# Mutating a minibinder against a DUF4864 protein

The binder covers a mixed surface on a bacterial DUF4864 domain-containing protein: strands bearing acidic side chains, neighboring helices, and a loop that presents a leucine and a tyrosine. Every structure and binding effect described here is a computational prediction, not a measurement.

Target sequence: MNSPDQTQNSPAESASPNPKLKPDEVIGLQLEALQKNDIPAPNSGIRTAFRFASPENRAATGPIERFIQLVKNPLYRPLLNHKSVKRAPIVVEDDVAQQRVTVTSADGEQIDYKFTMSKQNGGEYKDCWMTDGVERVSDEERQKELQRIASNNGHTAHQ

Starting 79-residue binder: MEEEKEELAKLTAKDPKLKELAFKILDIASDPNTSEDTFYKSLDKLKENGKDYTLSERSKLFAVVYFLLFVYNEYNYYQ

Modelled complex:
Amino acid sequence: MNSPDQTQNSPAESASPNPKLKPDEVIGLQLEALQKNDIPAPNSGIRTAFRFASPENRAATGPIERFIQLVKNPLYRPLLNHKSVKRAPIVVEDDVAQQRVTVTSADGEQIDYKFTMSKQNGGEYKDCWMTDGVERVSDEERQKELQRIASNNGHTAHQ
Amino acid sequence: MEEEKEELAKLTAKDPKLKELAFKILDIASDPNTSEDTFYKSLDKLKENGKDYTLSERSKLFAVVYFLLFVYNEYNYYQ
């Protein structure tokens, strides 16, 4: 056992696009960073999420100051400093992946989001999985999906 | 506004159905009298229209959604 002090930096804080990261790992790093959004500095979590935003996503949402305002919109603000998150199994087809997550916000509200990732096939981020978008699932759509799962899937509960 | 229209046109260039709906939502997003609920319900209609999209097409849909959120914020919150 070496040092007991392991609090200097969060791994999520220093994370950047890397071909060795699987798409579910990229999503997890972003969620971990967003959970501690202002550590070590204001909006560090949002800045991490932007580092993993694909070039197409950045074209729509950037620069970073505008991206910060978008994430602080009431639709996406529950991701910031959330209490917990449950993650459904990721679905990967070729170079595209999607994962549904259920966030328990700092206020205790449960919201579903769907991350869509793509593996870059060229450019600076070749072979890196990056975020093309995050969709908030409406309460109506969430209820319809829960009903579909319950009627189609009589044994195994989802996480 | 012409800059927003040009950018949205680039984002939707290869999908005429997405383009038509996205431009209607652009008008909604840029109206400062639009309620938050009205705007977000219009985004739900965009998602429903893209229900049959491939996963790749859905990632482009999300770029459009983020862009429209940005426009809404500029006209309704960031002022």
């Amino acid at each position: 056992m070496n040092s007991p002090d392991q609090t200097q930096n969060s791994p999520a804080e220093s994370a950047s696009p890397n071909p060795k990261l699987k798409p579910d790992e990229v999503i997890g790093l972003q969620l971990e960073a967003l959970q501690k959004n202002d550590i070590p500095a204001p909006n560090s979590g949002i800045r991490t999420a932007f580092r993993f935003a694909s070039p197409e996503n950045r074209a729509a949402t950037g620069p970073i100051e505008r991206f910060i305002q978008l994430v602080k919109n009431p639709l996406y603000r529950p991701l910031l400093n959330h209490k917990s998150v449950k993650r459904a199994p990721i679905v990967v087809e070729d170079d595209v992946a999607q994962q549904r997550v259920t966030v328990t916000s700092a206020d205790g509200e449960q919201i579903d989001y769907k991350f869509t990732m793509s593996k870059q096939n060229g450019g600076e981020y070749k072979d890196c999985w990056m975020t093309d978008g995050v969709e908030r699932v409406s309460d109506e759509e969430r209820q319809k999906e829960l009903q579909r799962i319950a009627s189609n899937n009589g044994h195994t509960a989802h996480q | 506004m012409e800059e927003e229209k040009e950018e949205l046109a680039k984002l939707t260039a290869k999908d005429p159905k997405l383009k038509e709906l996205a431009f209607k939502i652009l008008d909604i997003a840029s109206d400062p009298n639009t309620s938050e609920d009205t705007f977000y319900k219009s985004l739900d209609k965009l998602k429903e229209n893209g229900k049959d999209y491939t996963l790749s097409e859905r990632s482009k849909l999300f770029a459009v959604v983020y862009f429209l959120l940005f426009v809404y914020n500029e006209y309704n919150y960031y002022q």

Binder helix 4 supplies most of the initial interface, with F62 and Y66 over the strands and L69 and F70 against target L70. Helix 3 adds Y40 and K47. Each mutant is built on and compared with the parent sequence, the best design so far.

## K47→L + R58→K + F67→I

For this variant, the predicted strength of binding persists. L47 loses the lysine's hydrogen bond to the target R136 backbone, while K58 gains a salt bridge with target E135, so the changes may offset. Position 67 makes no steady contact either way. The parent sequence stays.

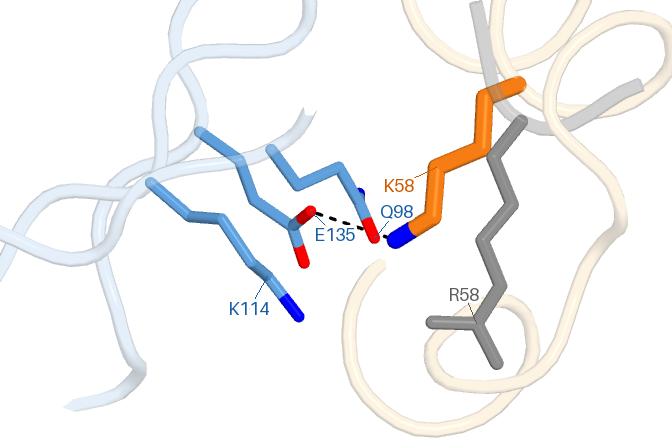
R58→K near target Q98, K114 and E135, with the old side chain gray, the new one orange and target residues blue. Throughout, dashed lines are the polar contacts of just the one model drawn; the text follows the consensus of the predictions, so the two can differ.

## Y40→L

According to the structural model, Y40→L greatly increases binding to the target. The tyrosine touches target L75 and hydrogen-bonds to target N73; the leucine gives up that bond and sits against target L75, R136 and S138. The binder shifts, and its D37 gains a hydrogen bond to the target D139 backbone. The smaller side chain probably lets helix 3 settle more favorably. This mutant becomes the parent sequence.

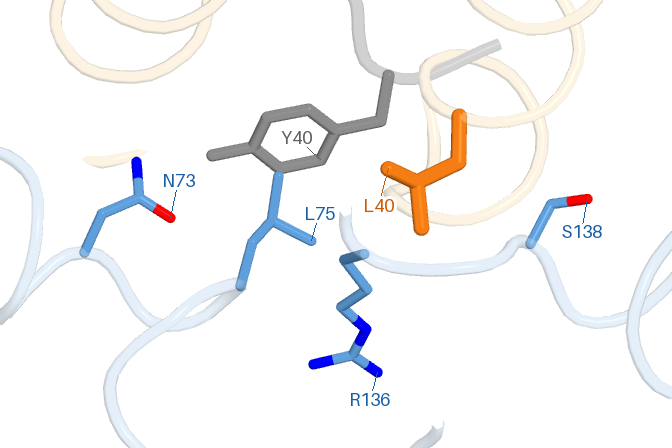
Y40→L with target N73, L75, R136 and S138.

## I28→L + L55→H + L69→A

With these mutations, predicted binding weakens. H55 adds a hydrogen bond to target D132, but A69 trades packing against target L70 and Y76 for a backbone hydrogen bond to target N73. Position 28 lies outside the interface. Lost hydrophobic contact is a plausible cause, though not isolated.

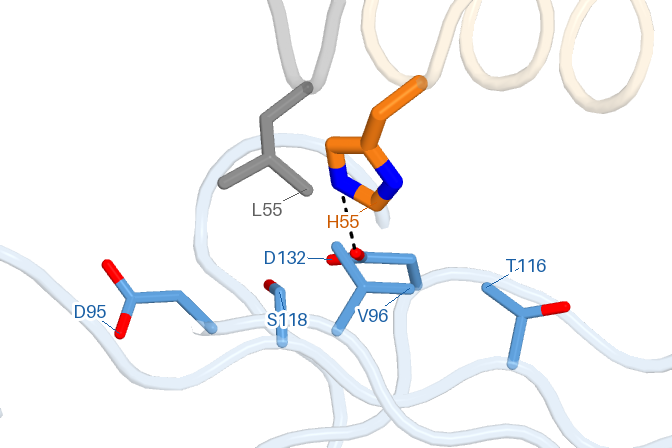
L55→H with target V96, S118 and D132.

## N33→E + K47→F + F62→W

For this mutant, the computed strength of binding grows. W62 lies along target D132 through E135, gaining V134 and losing T116; its broad ring may suit the space over target G133, which has no side chain. F47 rests on target E135 without the former salt bridge, and loop residue E33 has no steady partner. All three enter the parent sequence, their separate effects unknown.

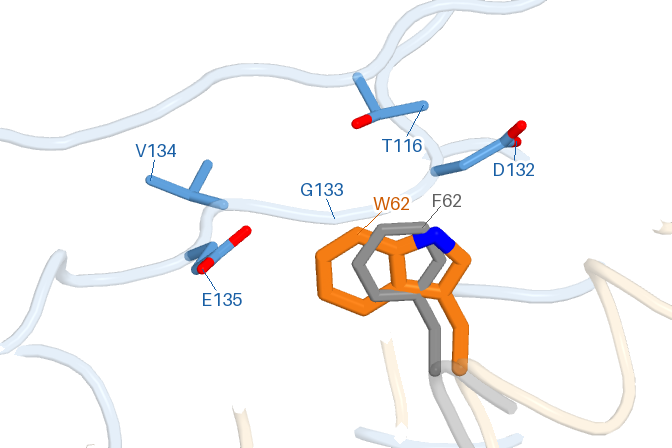
F62→W with target T116 and D132 through E135.

## P32→L

According to the model, P32→L sharply decreases binding. Neither residue holds a target contact, so the contacts offer no explanation. Proline may shape the loop leading into helix 3.

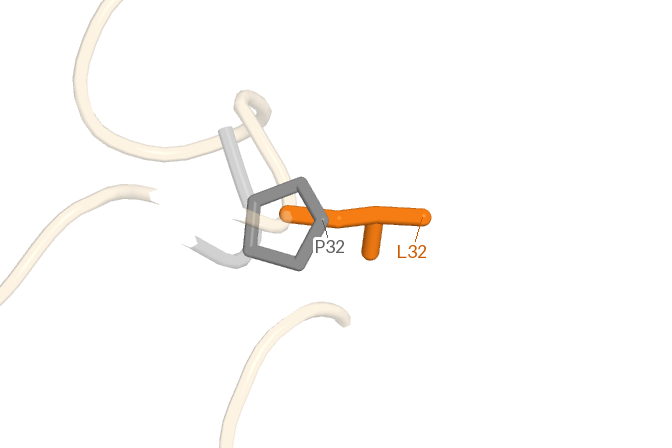
P32→L, with no target residue near enough to draw.

## E20→K + L55→H + S59→L

With this combination, modelled binding holds steady. H55 hydrogen-bonds to target D132 and L59 leans on the same residue, while K20 stays off the interface. The binder shifts, and its E36 and F39 leave target L75, perhaps cancelling the gains. The parent sequence is retained.

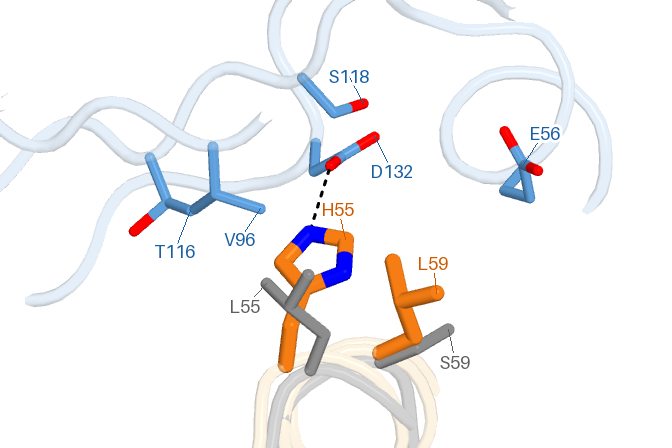
L55→H + S59→L near target E56, V96 and D132, with the old binder overlaid on the new pose.

## F47→A + S59→P + Y72→K

For this variant, predicted binding strength shrinks drastically, and no reliable bound arrangement emerges. The mutations remove the rings that meet target E135 and L75, and put a proline, a common helix breaker, inside helix 4. Any of these could contribute.

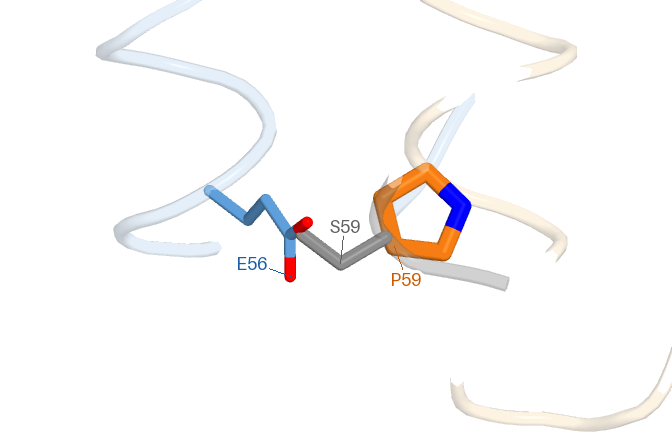
S59→P beside target E56.

## E36→Q + L40→R + F70→M

In the structural model, these mutations greatly decrease binding and leave the binder's placement uncertain. In the parent sequence, E36 and L40 both touch target L75, while F70 spans target T61, R66 and L70. A long, positive R40 may fit poorly beside target R136, though it is not tested alone.

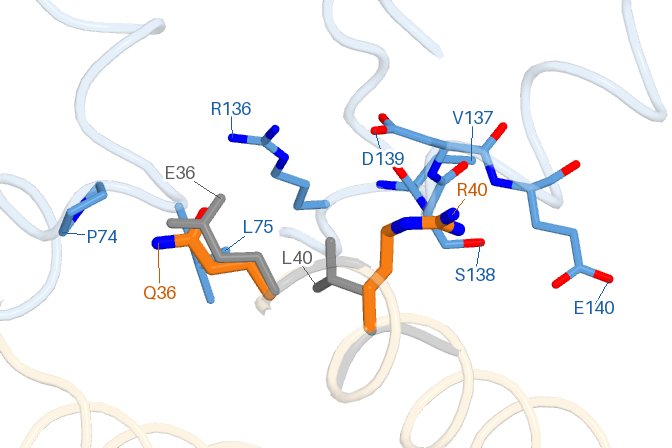
L40→R + E36→Q near target L75, R136 and S138, with the mutant overlaid on the earlier pose.

## L40→F + F47→Y + L69→E

With this set, binding is predicted to weaken greatly. F40 and Y47 keep their predecessors' partners. E69 hydrogen-bonds to target Y76 and trades target L70 for L75. A charge in this hydrophobic patch could be costly, as could extra bulk at binder position 40.

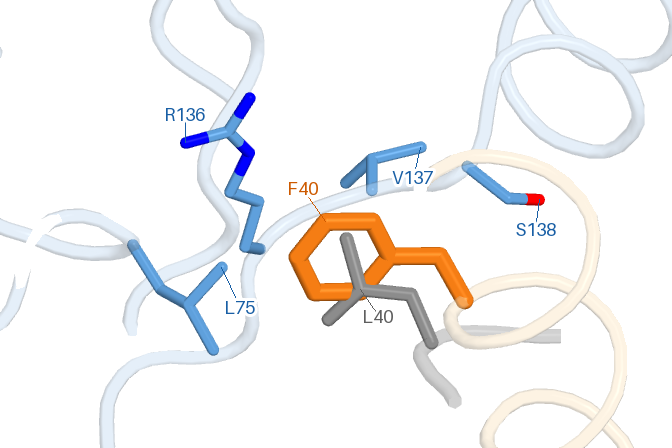
L40→F with target L75, R136 and S138.

## D37→N + F70→H + Y77→H

For this mutant, expected binding strength falls steeply. N37 loses the hydrogen bonds to the backbone of target D139 and E140. H70 keeps target R66 but releases T61 and L70, and H77 leaves target N73 and P74. Both helices lose contacts, so the cause may be shared.

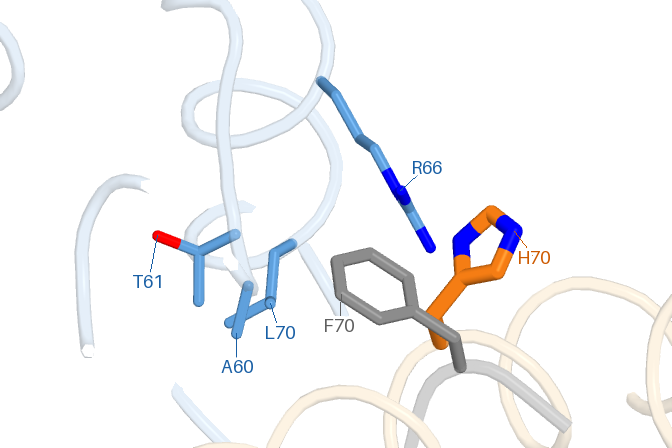
F70→H with target T61, R66 and L70.

## E48→K

According to the structural model, E48→K leaves binding essentially unaffected. Where the glutamate has no steady partner, K48 forms a salt bridge with target E141 but also approaches target K144. Attraction and repulsion may balance. The parent sequence keeps E48.

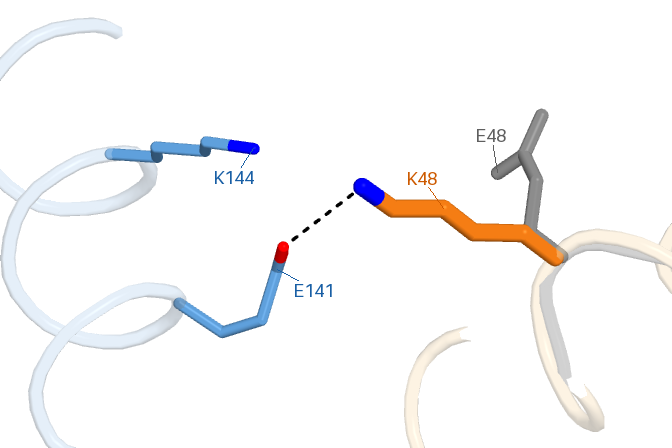
E48→K with target E141 and K144.

## F47→V + R58→M + Y72→F

With these substitutions, computed binding weakens sharply. V47 still meets target E135, F72 still meets target L75, and position 58 merely grazes the target before and after. The contacts do not explain so large a loss.

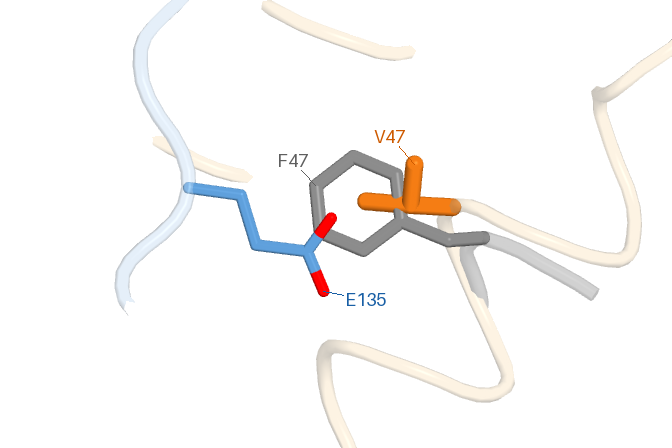
F47→V beside target E135.

## E36→I + D37→Y + F70→Y

For this variant, modelled binding strength shrinks greatly. The binder shifts: I36 touches target P74 instead of L75, Y37 loses the backbone bonds to target D139 and E140, and Y70 retains only target R66. Binder F39 and L40 also lose contacts, suggesting that helix 3 is unseated.

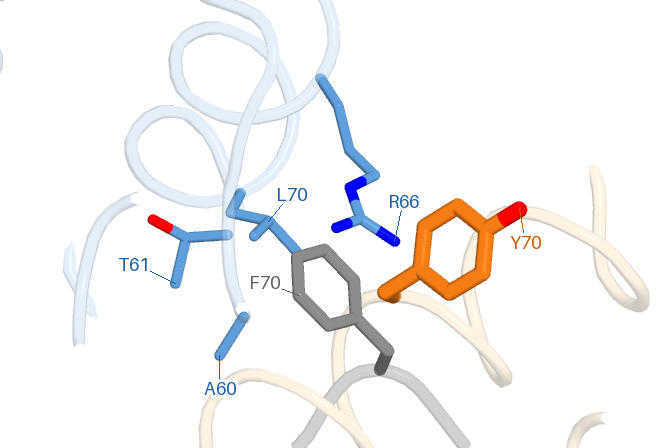
F70→Y with target T61, R66 and L70.

## F39→Q + L40→F + L69→R

The model predicts that this combination severely decreases binding, and it finds no dependable pose. Binder F39, L40 and L69 ordinarily cover target L70, L75 and Y76 between them. Polar glutamine and charged arginine probably match that greasy patch poorly, and F40 may crowd it.

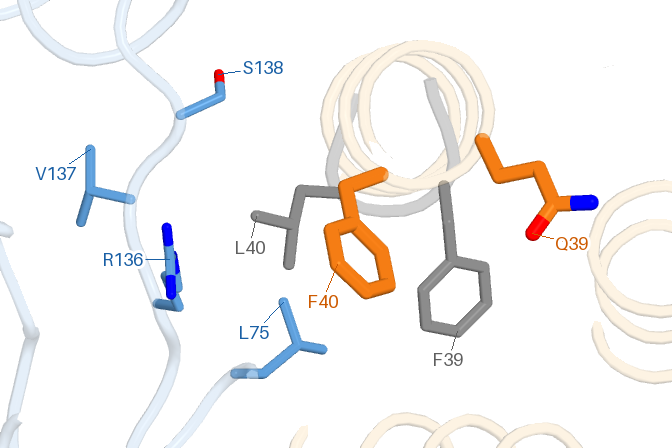
L40→F + F39→Q with target L75, R136 and S138.

## E36→Q + L40→G + D44→E

With these mutations, predicted binding weakens drastically. Q36 keeps target L75 and adds P74, but G40 only brushes target L75, and E44 loses the hydrogen bond to target S138. Binder Y66 also loses its bond to the target V134 backbone. Glycine may both leave a gap and loosen helix 3.

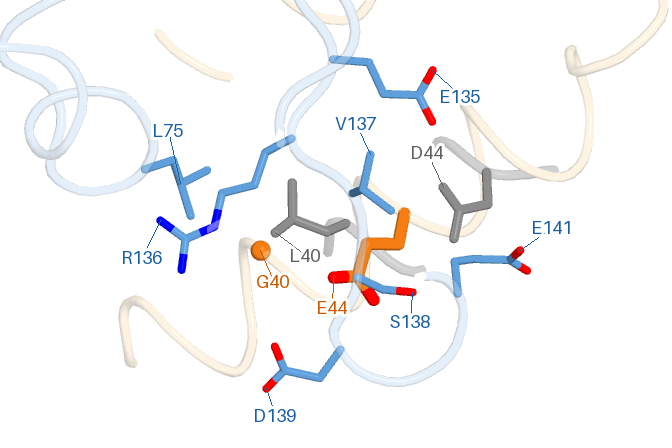
D44→E + L40→G with target L75, R136, S138 and E141.

## E48→K + L55→H + Y78→N

For this mutant, the predicted strength of binding grows. K48 again pairs with target E141 near K144. H55 leaves target V96 and just reaches S118, while N78 drops a faint contact with target Q69. Since E48→K alone is neutral, the gain seems to need at least one other mutation, but the contacts do not show why. This becomes the parent sequence.

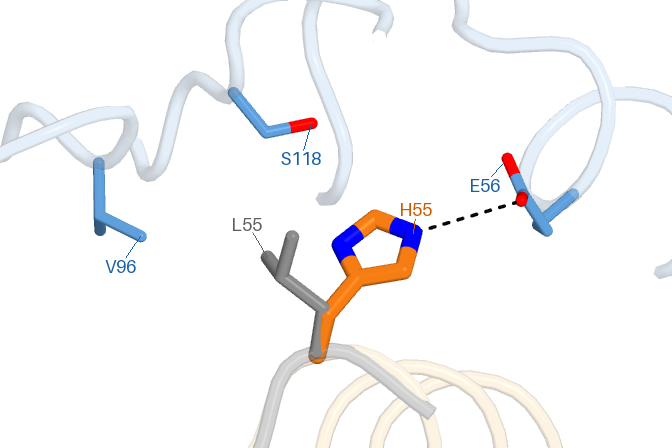
L55→H with target E56, V96 and S118.

## S56→K

According to the model, S56→K leaves binding about the same. Neither side chain engages the target from this helix 4 position, which probably explains the tolerance. The mutation is not kept.

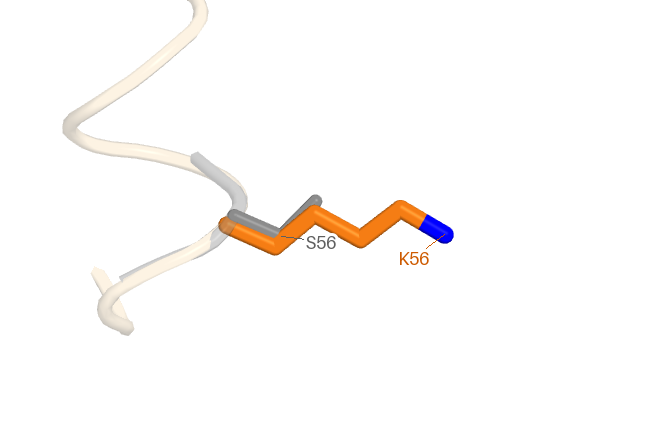
S56→K, with no target residue near enough to draw.

## E36→L + F39→M + F47→K

With this trio, computed binding weakens greatly. L36 keeps target L75, but M39 loses it. K47 restores the salt bridge with target E135 without rescuing the mutant. Losing either aromatic ring may matter.

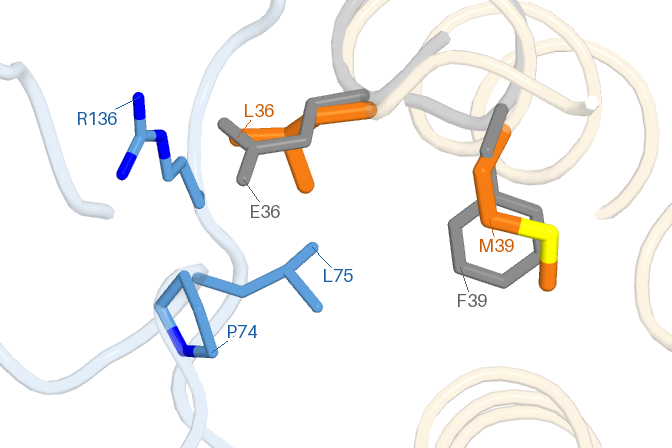
E36→L + F39→M with target P74, L75 and R136.

## E36→Q + W62→Q + F70→H

For this variant, expected binding strength shrinks sharply, and the binder cannot be placed with confidence. The replaced residues contact target L75, the strand around target G133, and target T61, R66 and L70, respectively. Making both helix 4 aromatics more polar plausibly removes important packing.

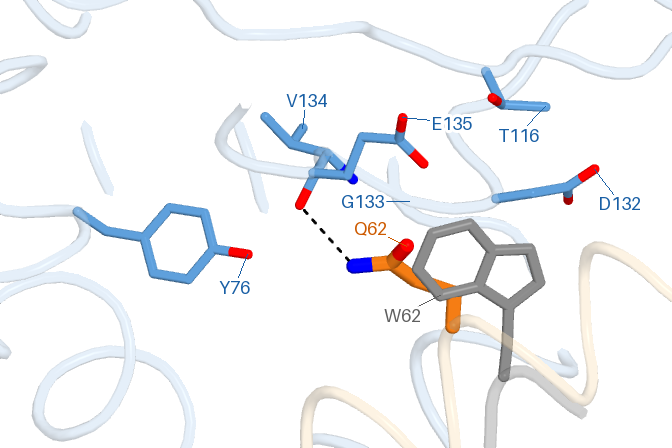
W62→Q with target T116 and D132 through E135.

## The resulting design

The best design is the E48→K + L55→H + Y78→N mutant, which inherits Y40→L and N33→E + K47→F + F62→W. It is predicted to bind far better than the start, with a confidently modelled interface.

Final sequence: MEEEKEELAKLTAKDPKLKELAFKILDIASDPETSEDTFLKSLDKLFKNGKDYTHSERSKLWAVVYFLLFVYNEYNYNQ

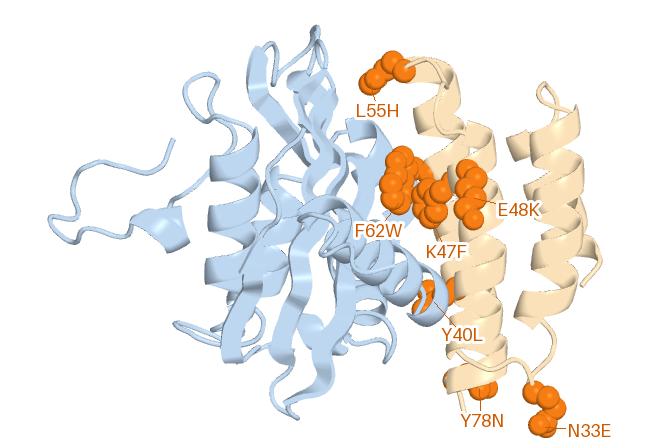
The final complex, with the target pale blue, the binder pale orange and side chains that differ from the start as orange spheres.

## What this target wants from a binder

The predictions favor two helices with hydrophobic contact faces. On helix 3, the clearest preference is leucine at position 40, against target L75, R136 and S138. Aromatic F39 and F47 cover target L75 and E135. Along the polar edge, binder D37 and D44 supply hydrogen bonds, while K41 and K48 pair with target E140 and E141.

On helix 4, the favored design places W62 and Y66 over the strand around target G133, L69 on target Y76, and F70 against target T61, R66 and L70. Binder Y72, N73 and Y77 meet the target's N73–L75 loop. Support for these choices comes from contacts and combined mutations, so individual contributions remain uncertain.

The predictions argue against leucine in place of binder P32, despite its lack of target contact. More tentatively, they disfavor glycine, arginine or phenylalanine at 40, alanine or a charge at 69, proline within helix 4, and replacing D37, F39 or F70.